# Nanobody design against a Vibrio ribbon-helix-helix protein

The target is a ribbon-helix-helix domain-containing protein from Vibrio, or possibly one domain of it: MVGKFIFEKSSSTYIKKSRSVRVLGHTTSISLENKYWEILDEISRKENMSRGMIISKIYQEAIDNDVKINNFSSILRTVCVIYLESNQKKSV

The starting binder is a nanobody of 118 residues: QVQLQESGGGLVQAGGSLRLSCAASAASAFIIEMGWYRQAPGKERAAAAAASRTGGTWAADSVKGRFTISRDNAKNTVYLQMNSLKPEDTAVYYCAALRGILFPKEYWGQGTQVTVSS

Predicted starting complex, target first:
Amino acid sequence: MVGKFIFEKSSSTYIKKSRSVRVLGHTTSISLENKYWEILDEISRKENMSRGMIISKIYQEAIDNDVKINNFSSILRTVCVIYLESNQKKSV
Amino acid sequence: QVQLQESGGGLVQAGGSLRLSCAASAASAFIIEMGWYRQAPGKERAAAAAASRTGGTWAADSVKGRFTISRDNAKNTVYLQMNSLKPEDTAVYYCAALRGILFPKEYWGQGTQVTVSS
Repeated sequence: MVGKFIFEKSSSTYIKKSRSVRVLGHTTSISLENKYWEILDEISRKENMSRGMIISKIYQEAIDNDVKINNFSSILRTVCVIYLESNQKKSV
Repeated sequence: QVQLQESGGGLVQAGGSLRLSCAASAASAFIIEMGWYRQAPGKERAAAAAASRTGGTWAADSVKGRFTISRDNAKNTVYLQMNSLKPEDTAVYYCAALRGILFPKEYWGQGTQVTVSS
């Protein structure tokens, strides 16, 4: 009667991908696990801004607050977690 | 670097209505909260209503049921519908925004005058 659906395929969510991104007028390479690229794309859609612009604004926020940027990928992962947490906090 | 532009203030009779609008600059991302504060003559600035990016709203007890806040995230704009206005609502109304994920910062508009006559 009702057919079985094909099992969900893995997207290799934990595998790192490097992408060239323009950050404040400079091209840089950023390496993140695929899941974080997916979250950044979700942020891009919800904020109605390009992924590059989202990343640039996060970089600027860190610089403006005197954060020493030794590992920008770590900062981006942190932002992804904070963003997801804010999406979960709704009125009960 | 967030600029807030307020509109909709003015003079209105008691029992009347006004709708305030506040738009943040179009390129602003991560505006996690927007709201309205008011300062009546001789009083401290006090929060009137606020809306989070995720749909939560809050209103002070003094305006609850009369003021309704709403937010259009696509336009980075917040609206305050003010109904059943009283002379006590006379104040300068300031738009405020909280922006940033890692280091949230407050931004303020210039204020718009609301005057409620008897």

The site is largely helical, mixing hydrophobic target residues such as Ile43, Ile58, Val79 and Ile82 with the charged Glu47, Lys57 and Glu61. The binder's CDR1 and CDR2 loops meet it around target Glu47, and CDR3 around target Glu61. Numbering is sequential along each chain and follows no antibody scheme.

All structures and binding effects here come from computed models of the complex, and none is measured. Each trial alters the running best, initially the starting design, and its replacements carry forward only if predicted binding improves.

1. In the binder's CDR3, Leu102 goes to Arg and Pro104 to Gly. Leu102 rests against target Val79 and hydrogen-bonds through its backbone to target Glu61, which Pro104 grazes. Is the variant predicted to bind more strongly or weakly than the running best? More weakly. No reliable placement emerges, perhaps because arginine brings charge to a hydrophobic surface while glycine loosens the loop.

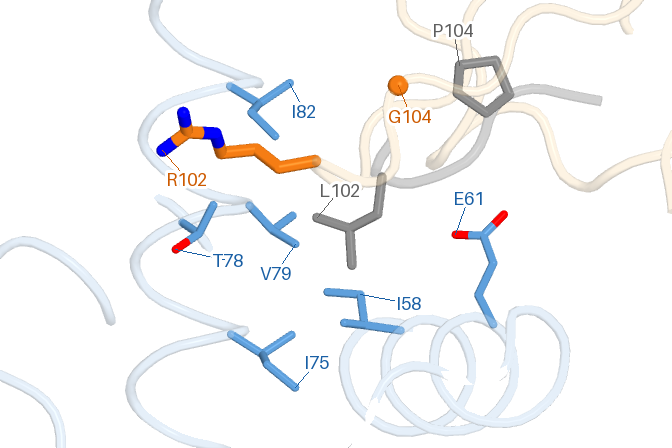
Leu102 to Arg and Pro104 to Gly near target Glu61 and Val79, with old side chains gray, new ones orange and target residues blue. Dashes in these pictures mark polar contacts in a single prediction; the text follows the consensus of the predictions, so the two can differ.

2. Binder Arg99 becomes Lys, Leu102 becomes Phe and Phe103 becomes His. The old side chains lie by target Lys57, Val79, and Asn65 with Val67, respectively. Is predicted binding a gain, a loss or neutral? A loss. The binder's position becomes uncertain. A rigid ring may fit poorly in leucine's space, and histidine offers Val67 a less hydrophobic partner.

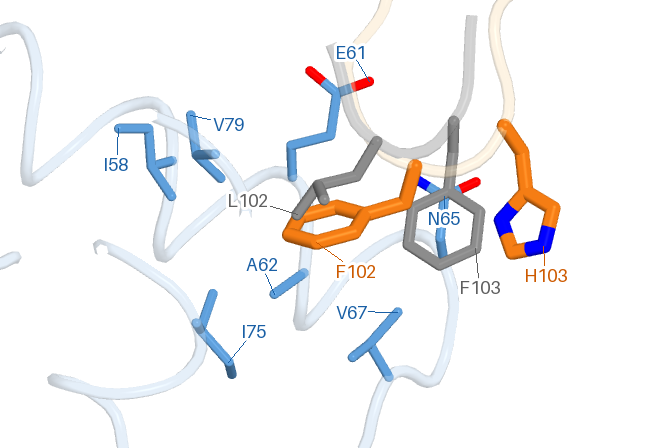
Leu102 to Phe and Phe103 to His, with target Asn65, Val67 and Val79.

3. The binder takes Thr54 to Val, Leu102 to Pro and Pro104 to Ala. Thr54, in CDR2, skims the target around Asn87, while Leu102 meets target Val79 and Pro104 brushes Glu61. Would this be a stronger or weaker candidate? Weaker, the prediction suggests. It yields no dependable complex, possibly because proline at 102 removes both leucine's reach and its backbone hydrogen-bond donor.

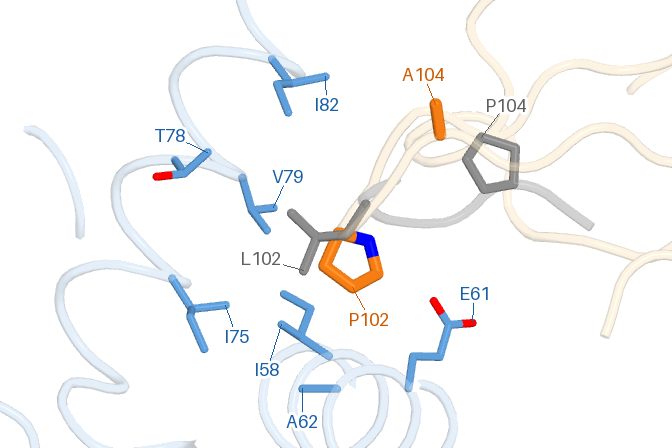
Leu102 to Pro and Pro104 to Ala, with target Glu61, Ile75 and Val79.

4. Binder Ala27 goes to Asp, Ile101 to His and Pro104 to Ile. Ala27 has no lasting contact, Ile101 lies against target Val79 and Ile82, and Pro104 grazes Glu61. Does this damage the modelled interface? Yes, binding likely suffers. The model cannot place the binder with confidence, and polar histidine may be a poor partner for those aliphatic residues.

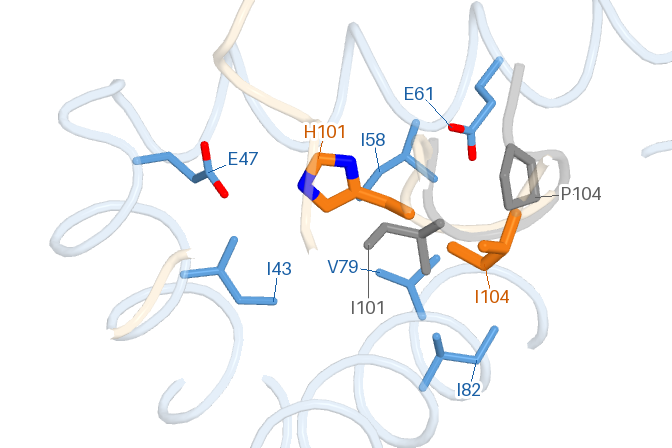
Ile101 to His and Pro104 to Ile, with target Glu61, Val79 and Ile82.

5. Binder Arg99, close to the similarly charged target Lys57, becomes Lys, and Gly100, just reaching target Glu61, becomes Arg. Is predicted binding stronger or weaker? Neither, it is about on par, so the running best stays. The binder shifts, with Arg100 meeting target Ile82 and Lys99 finding no stable partner. New CDR1 hydrogen bonds to target Glu47 and Asn87 may offset lost contacts, including binder Arg53's salt bridge.

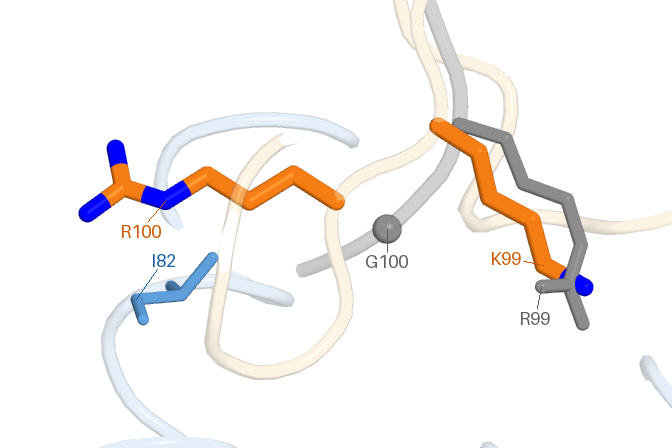
Gly100 to Arg and Arg99 to Lys, with target Ile82 and the old binder laid onto the new pose.

6. Binder Arg99 now goes to Tyr and Gly100 to His, again starting beside target Lys57 and Glu61. Does the model call this a gain, a loss or neutral? A gain, and both replacements carry forward. Tyr99 hydrogen-bonds to target Lys57, His100 rests on target Ile82, and binder Ile32 reaches target Ser86. Exchanging repulsion for a hydrogen bond plausibly helps, since trial 5 also reaches Ile82 without a net benefit.

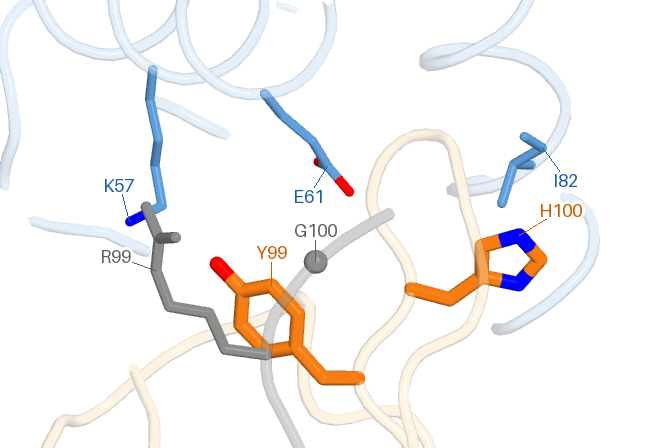
Arg99 to Tyr and Gly100 to His, with target Lys57, Glu61 and Ile82.

7. The binder takes Arg53 to Asp, Phe103 to Ala and Lys105 to His. Arg53 sits near target Lys46 and hydrogen-bonds to Tyr83, Ser86 and Asn87. Phe103 covers target Asn65 and Val67, while Lys105 skims Glu61 and Asn65. Would this be a stronger or weaker candidate? Far weaker, by prediction. No trustworthy arrangement appears. Shortening two contacting side chains probably costs more than any attraction between Asp53 and target Lys46 repays.

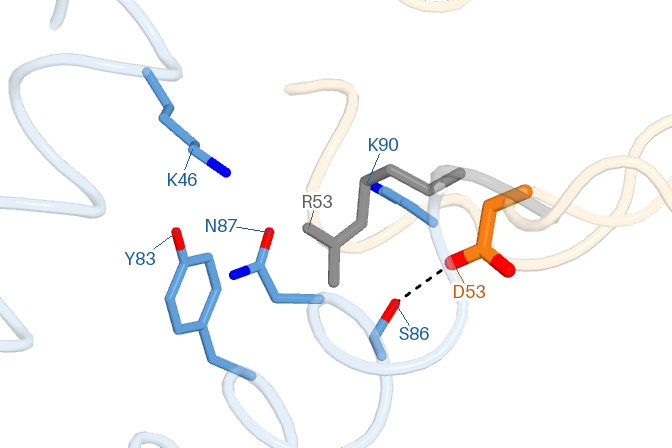
Arg53 to Asp, with target Lys46, Tyr83, Ser86 and Asn87.

8. Binder Arg53, with those same contacts, becomes Tyr, and Leu102, now against target Ile75, Thr78 and Val79, becomes Met. Does this harm the predicted interface? Yes, binding likely suffers. The complex is too uncertain to read contacts from. Tyrosine may not reproduce arginine's hydrogen bonds, and flexible methionine may fit less snugly than branched leucine.

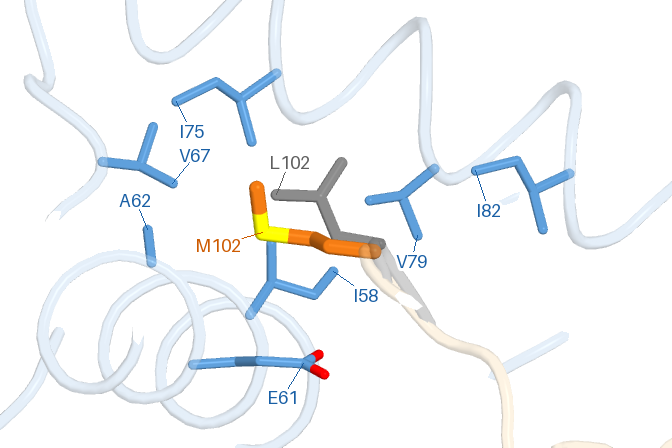
Leu102 to Met, with target Ile58, Ile75 and Val79.

9. Binder Ser28 goes to Gly, Ile32 to Thr and Phe103 to Trp. Ser28 grazes target Glu47, Ile32 leans on Ser86, and Phe103 covers Asn65 and Val67. Is the variant expected to bind more strongly or weakly? More weakly. Trp103 keeps those partners and adds target Glu61, but Thr32 hardly reaches Ser86. Binder Arg53, Thr54 and Tyr99 lose hydrogen bonds, which may outweigh the larger ring's packing.

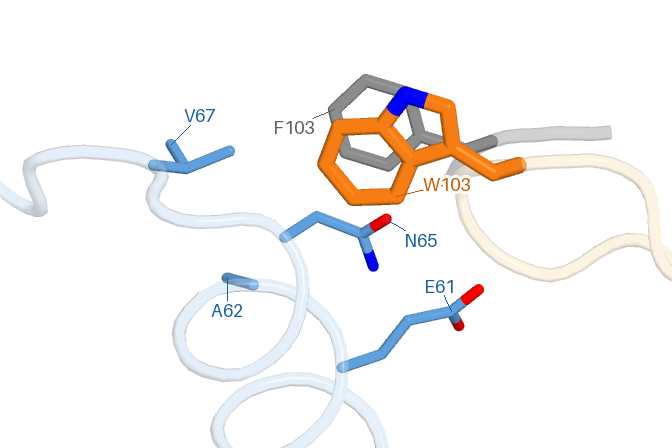
Phe103 to Trp, with target Glu61, Asn65 and Val67.

10. In the binder's CDR1, Ser28 becomes Tyr and Ala29 becomes Glu. Ser28 brushes target Glu47, to which Ala29's backbone hydrogen-bonds. Is the computed result a gain, a loss or neutral? A loss. Both new residues bond to Glu47 through their backbones, but Glu29 sets a negative charge beside it. That repulsion may contribute, as may the hydrogen bonds lost by binder Thr54 and Tyr99.

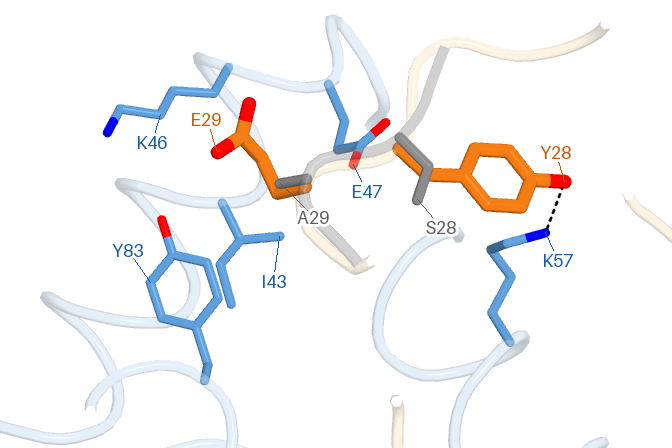
Ala29 to Glu and Ser28 to Tyr, with target Lys46 and Glu47.

11. The binder takes Ala29 to Gly, Phe30 to Asn and Leu102 to Met. Ala29 bonds to target Glu47, Phe30 lies against Ile43 and Glu47, and Leu102 meets Ile75, Thr78 and Val79. Would this be a stronger or weaker candidate? Far weaker, it seems from the model. No convincing placement remains. Small, polar asparagine probably cannot replace the aromatic ring, although Met102 also appears in the weaker variant of trial 8.

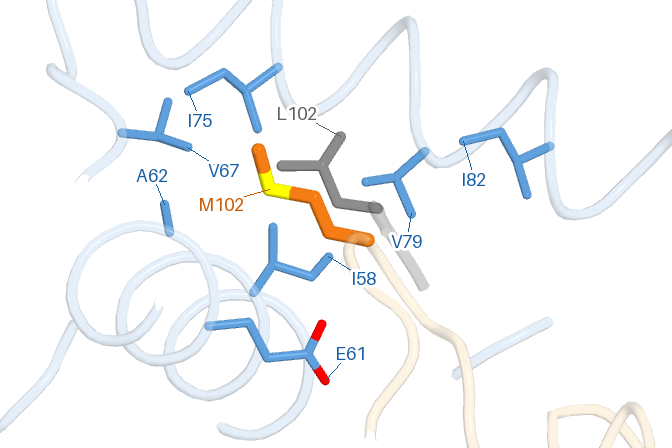
Leu102 to Met, with target Ile75, Val79 and Ile82.

12. Binder Ala27, lightly touching target Glu47, goes to Leu, and Tyr99, hydrogen-bonded to target Lys57, goes to Trp. Does this damage the modelled interface? Yes, binding likely suffers. Leu27 gains packing against target Glu47, Met49 and Lys57, but Trp99 only skims Glu61, and binder Arg53 lets go of target Tyr83 and Ser86. The added bulk apparently fails to compensate for lost hydrogen bonds.

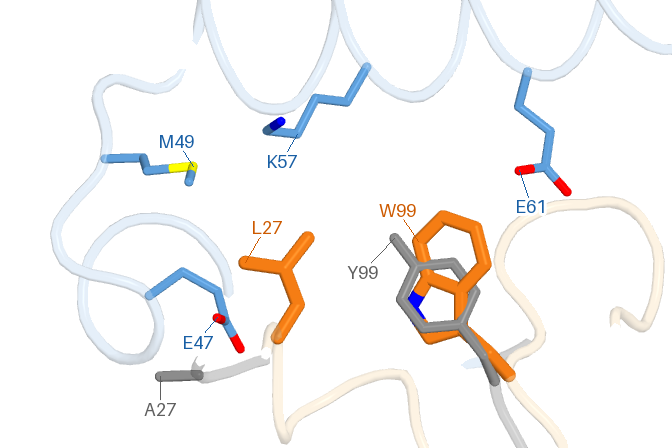
Ala27 to Leu and Tyr99 to Trp, with target Glu47, Met49, Lys57 and Glu61.

13. Binder Phe30 becomes Tyr, Ile101 becomes Arg and Phe103 becomes His. On the target, Phe30 meets Ile43 and Glu47, Ile101 meets Lys57, Glu61 and Val79, and Phe103 meets Asn65 and Val67. Is predicted binding stronger or weaker? Weaker. The model settles on no reliable complex. All three replacements add polarity to packing side chains, and burying those groups may be costly.

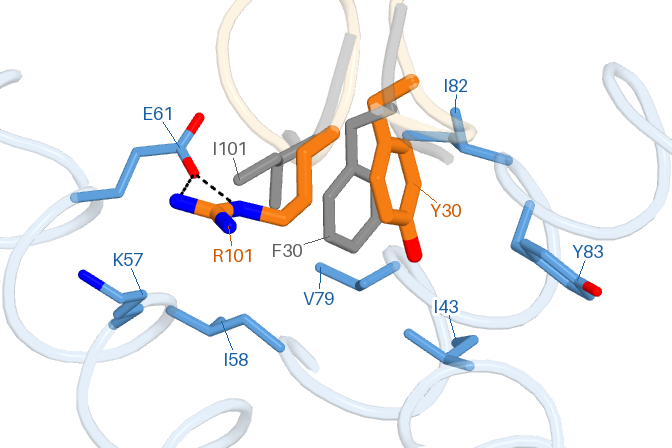
Ile101 to Arg and Phe30 to Tyr, with target Ile43, Lys57, Glu61 and Val79.

14. The binder takes Ser28 to Tyr, Leu102 to Glu and Phe103 to Ile. Ser28 grazes target Glu47, Leu102 sits against Ile75, Thr78 and Val79, and Phe103 covers Asn65 and Val67. Is the prediction a gain, a loss or neutral? A large loss. The binder's position is unresolved. A carboxylate on a mostly hydrophobic patch, near acidic target Glu61, is a plausible cause.

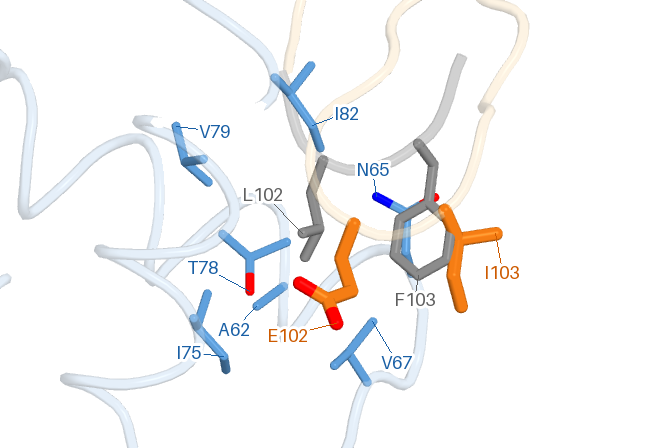
Leu102 to Glu and Phe103 to Ile, with target Val67, Ile75 and Val79.

15. Binder Ala29, whose backbone bonds to target Glu47, goes to Lys, and Ile101, against target Lys57, Glu61 and Val79, goes to Leu. Would this be a stronger or weaker candidate? Stronger, the model suggests, and it becomes the running best. Lys29 bonds to the backbone of target Glu47 and lies along Met49, while Leu101 adds target Ile58. Binder Phe30 gains target Met49 and Tyr83, and Arg53 leaves Tyr83 for a salt bridge with Glu47. Better charge matching and leucine's different branching may both help.

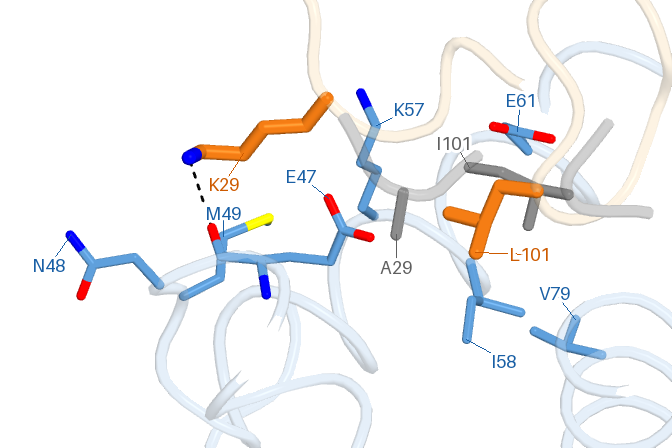
Ile101 to Leu and Ala29 to Lys, with target Glu47, Met49, Ile58 and Val79.

16. Binder Phe30 becomes Met and Gly56 becomes Trp. Phe30 nestles among target Ile43, Glu47, Met49, Lys57 and Tyr83, whereas Gly56 just reaches Ser91. Does this harm the predicted interface? Yes, binding likely suffers greatly. Met30 retains only Glu47, Trp56 finds no lasting partner, and binder Lys29 loses its hold on target Glu47 and Met49. The ring's broad face may be what seats CDR1.

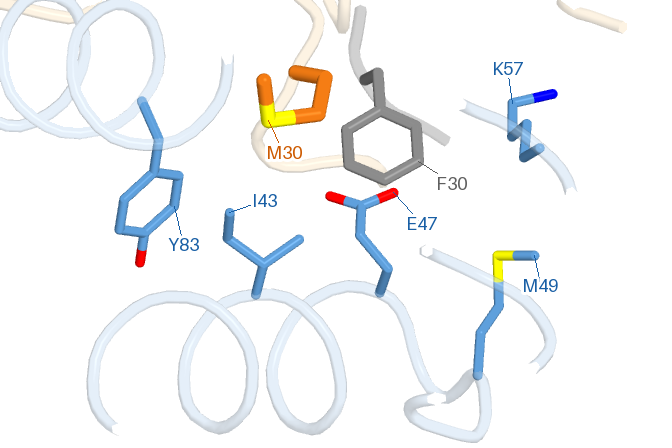
Phe30 to Met, with target Ile43, Glu47, Met49, Lys57 and Tyr83.

17. The binder takes Thr54 to Val, Gly56 to Ser and Phe103 to Val. Thr54 touches target Asn87 and bonds to Lys89's backbone, Gly56 skims Ser91, and Phe103 covers Asn65 and Val67. Is predicted binding stronger or weaker? Stronger, and all three replacements carry forward. Val54 lies against target Asn87 and Lys89, and Ser56 brushes Lys90. Val103 loses target Val67 but keeps Asn65 and a backbone bond to Glu61. These contacts do not clearly explain the gain.

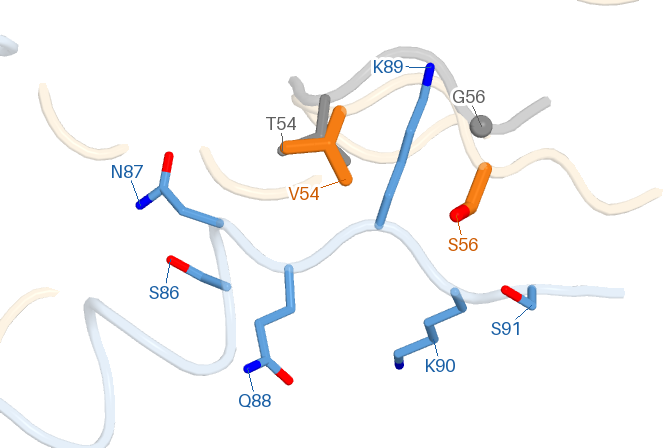
Thr54 to Val and Gly56 to Ser, with target Asn87, Lys89, Lys90 and Ser91.

18. Binder Phe30 and Ile32 both go to His. Phe30 still sits among target Ile43, Glu47, Met49, Lys57 and Tyr83, and Ile32 rests on Ser86. Is the computed result a gain, a loss or neutral? A large loss. No dependable complex emerges, possibly because histidine, although aromatic, is too small and polar to stand in for phenylalanine.

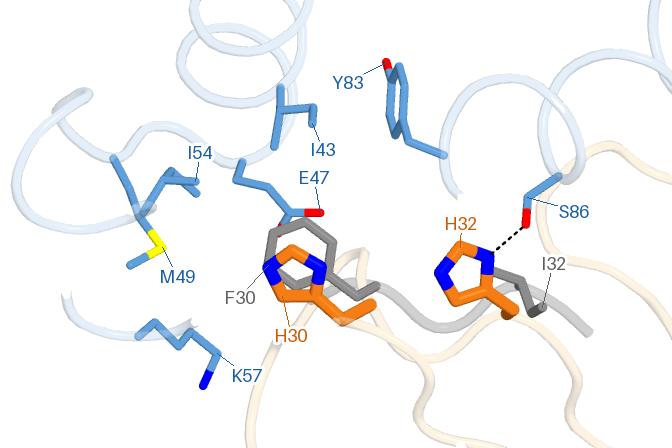
Phe30 to His and Ile32 to His, with target Ile43, Met49, Tyr83 and Ser86.

The best design overall comes from trial 17 and includes the replacements from trials 6 and 15: QVQLQESGGGLVQAGGSLRLSCAASAASKFIIEMGWYRQAPGKERAAAAAASRVGSTWAADSVKGRFTISRDNAKNTVYLQMNSLKPEDTAVYYCAALYHLLVPKEYWGQGTQVTVSS

It differs from the start at Lys29, Val54, Ser56, Tyr99, His100, Leu101 and Val103. Its predicted binding is far better, though confidence in the modelled interface is moderate.

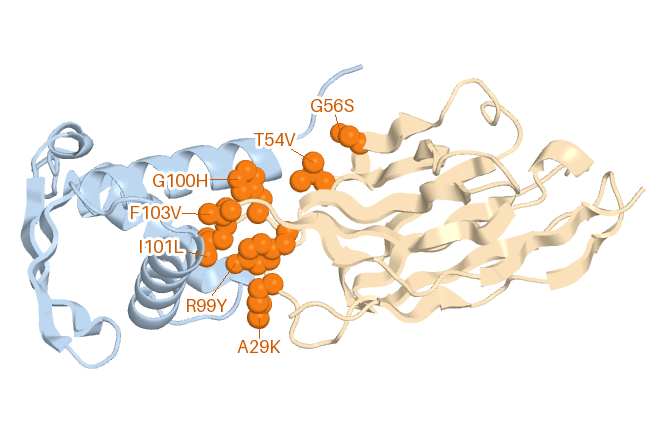
The final complex, with the target pale blue, the binder pale orange and side chains that differ from the start as orange spheres.

The predictions favor two hydrophobic anchors on the binder. Phe30 supplies a nonpolar ring among target Ile43, Met49 and Tyr83, while Leu101 and Leu102 supply branched aliphatic chains for target Ile58 and Val79. The binder's backbone at 102 and 103 hydrogen-bonds to target Glu61.

Around these anchors, the models favor positive Lys29 and Arg53 near target Glu47, a neutral hydrogen-bonding Tyr99 beside target Lys57 and Glu61, and His100 against target Ile82. Aliphatic side chains at binder positions 32, 54 and 103 meet target Ser86, Asn87 and Asn65, respectively.

The predictions argue against replacing binder Phe30 or Leu102, even conservatively, against polar residues at 101, and against acids at 29 or 53. Variants with tryptophan at 56, 99 or 103 also fare worse. Because every trial combines replacements, each single-position preference remains an inference.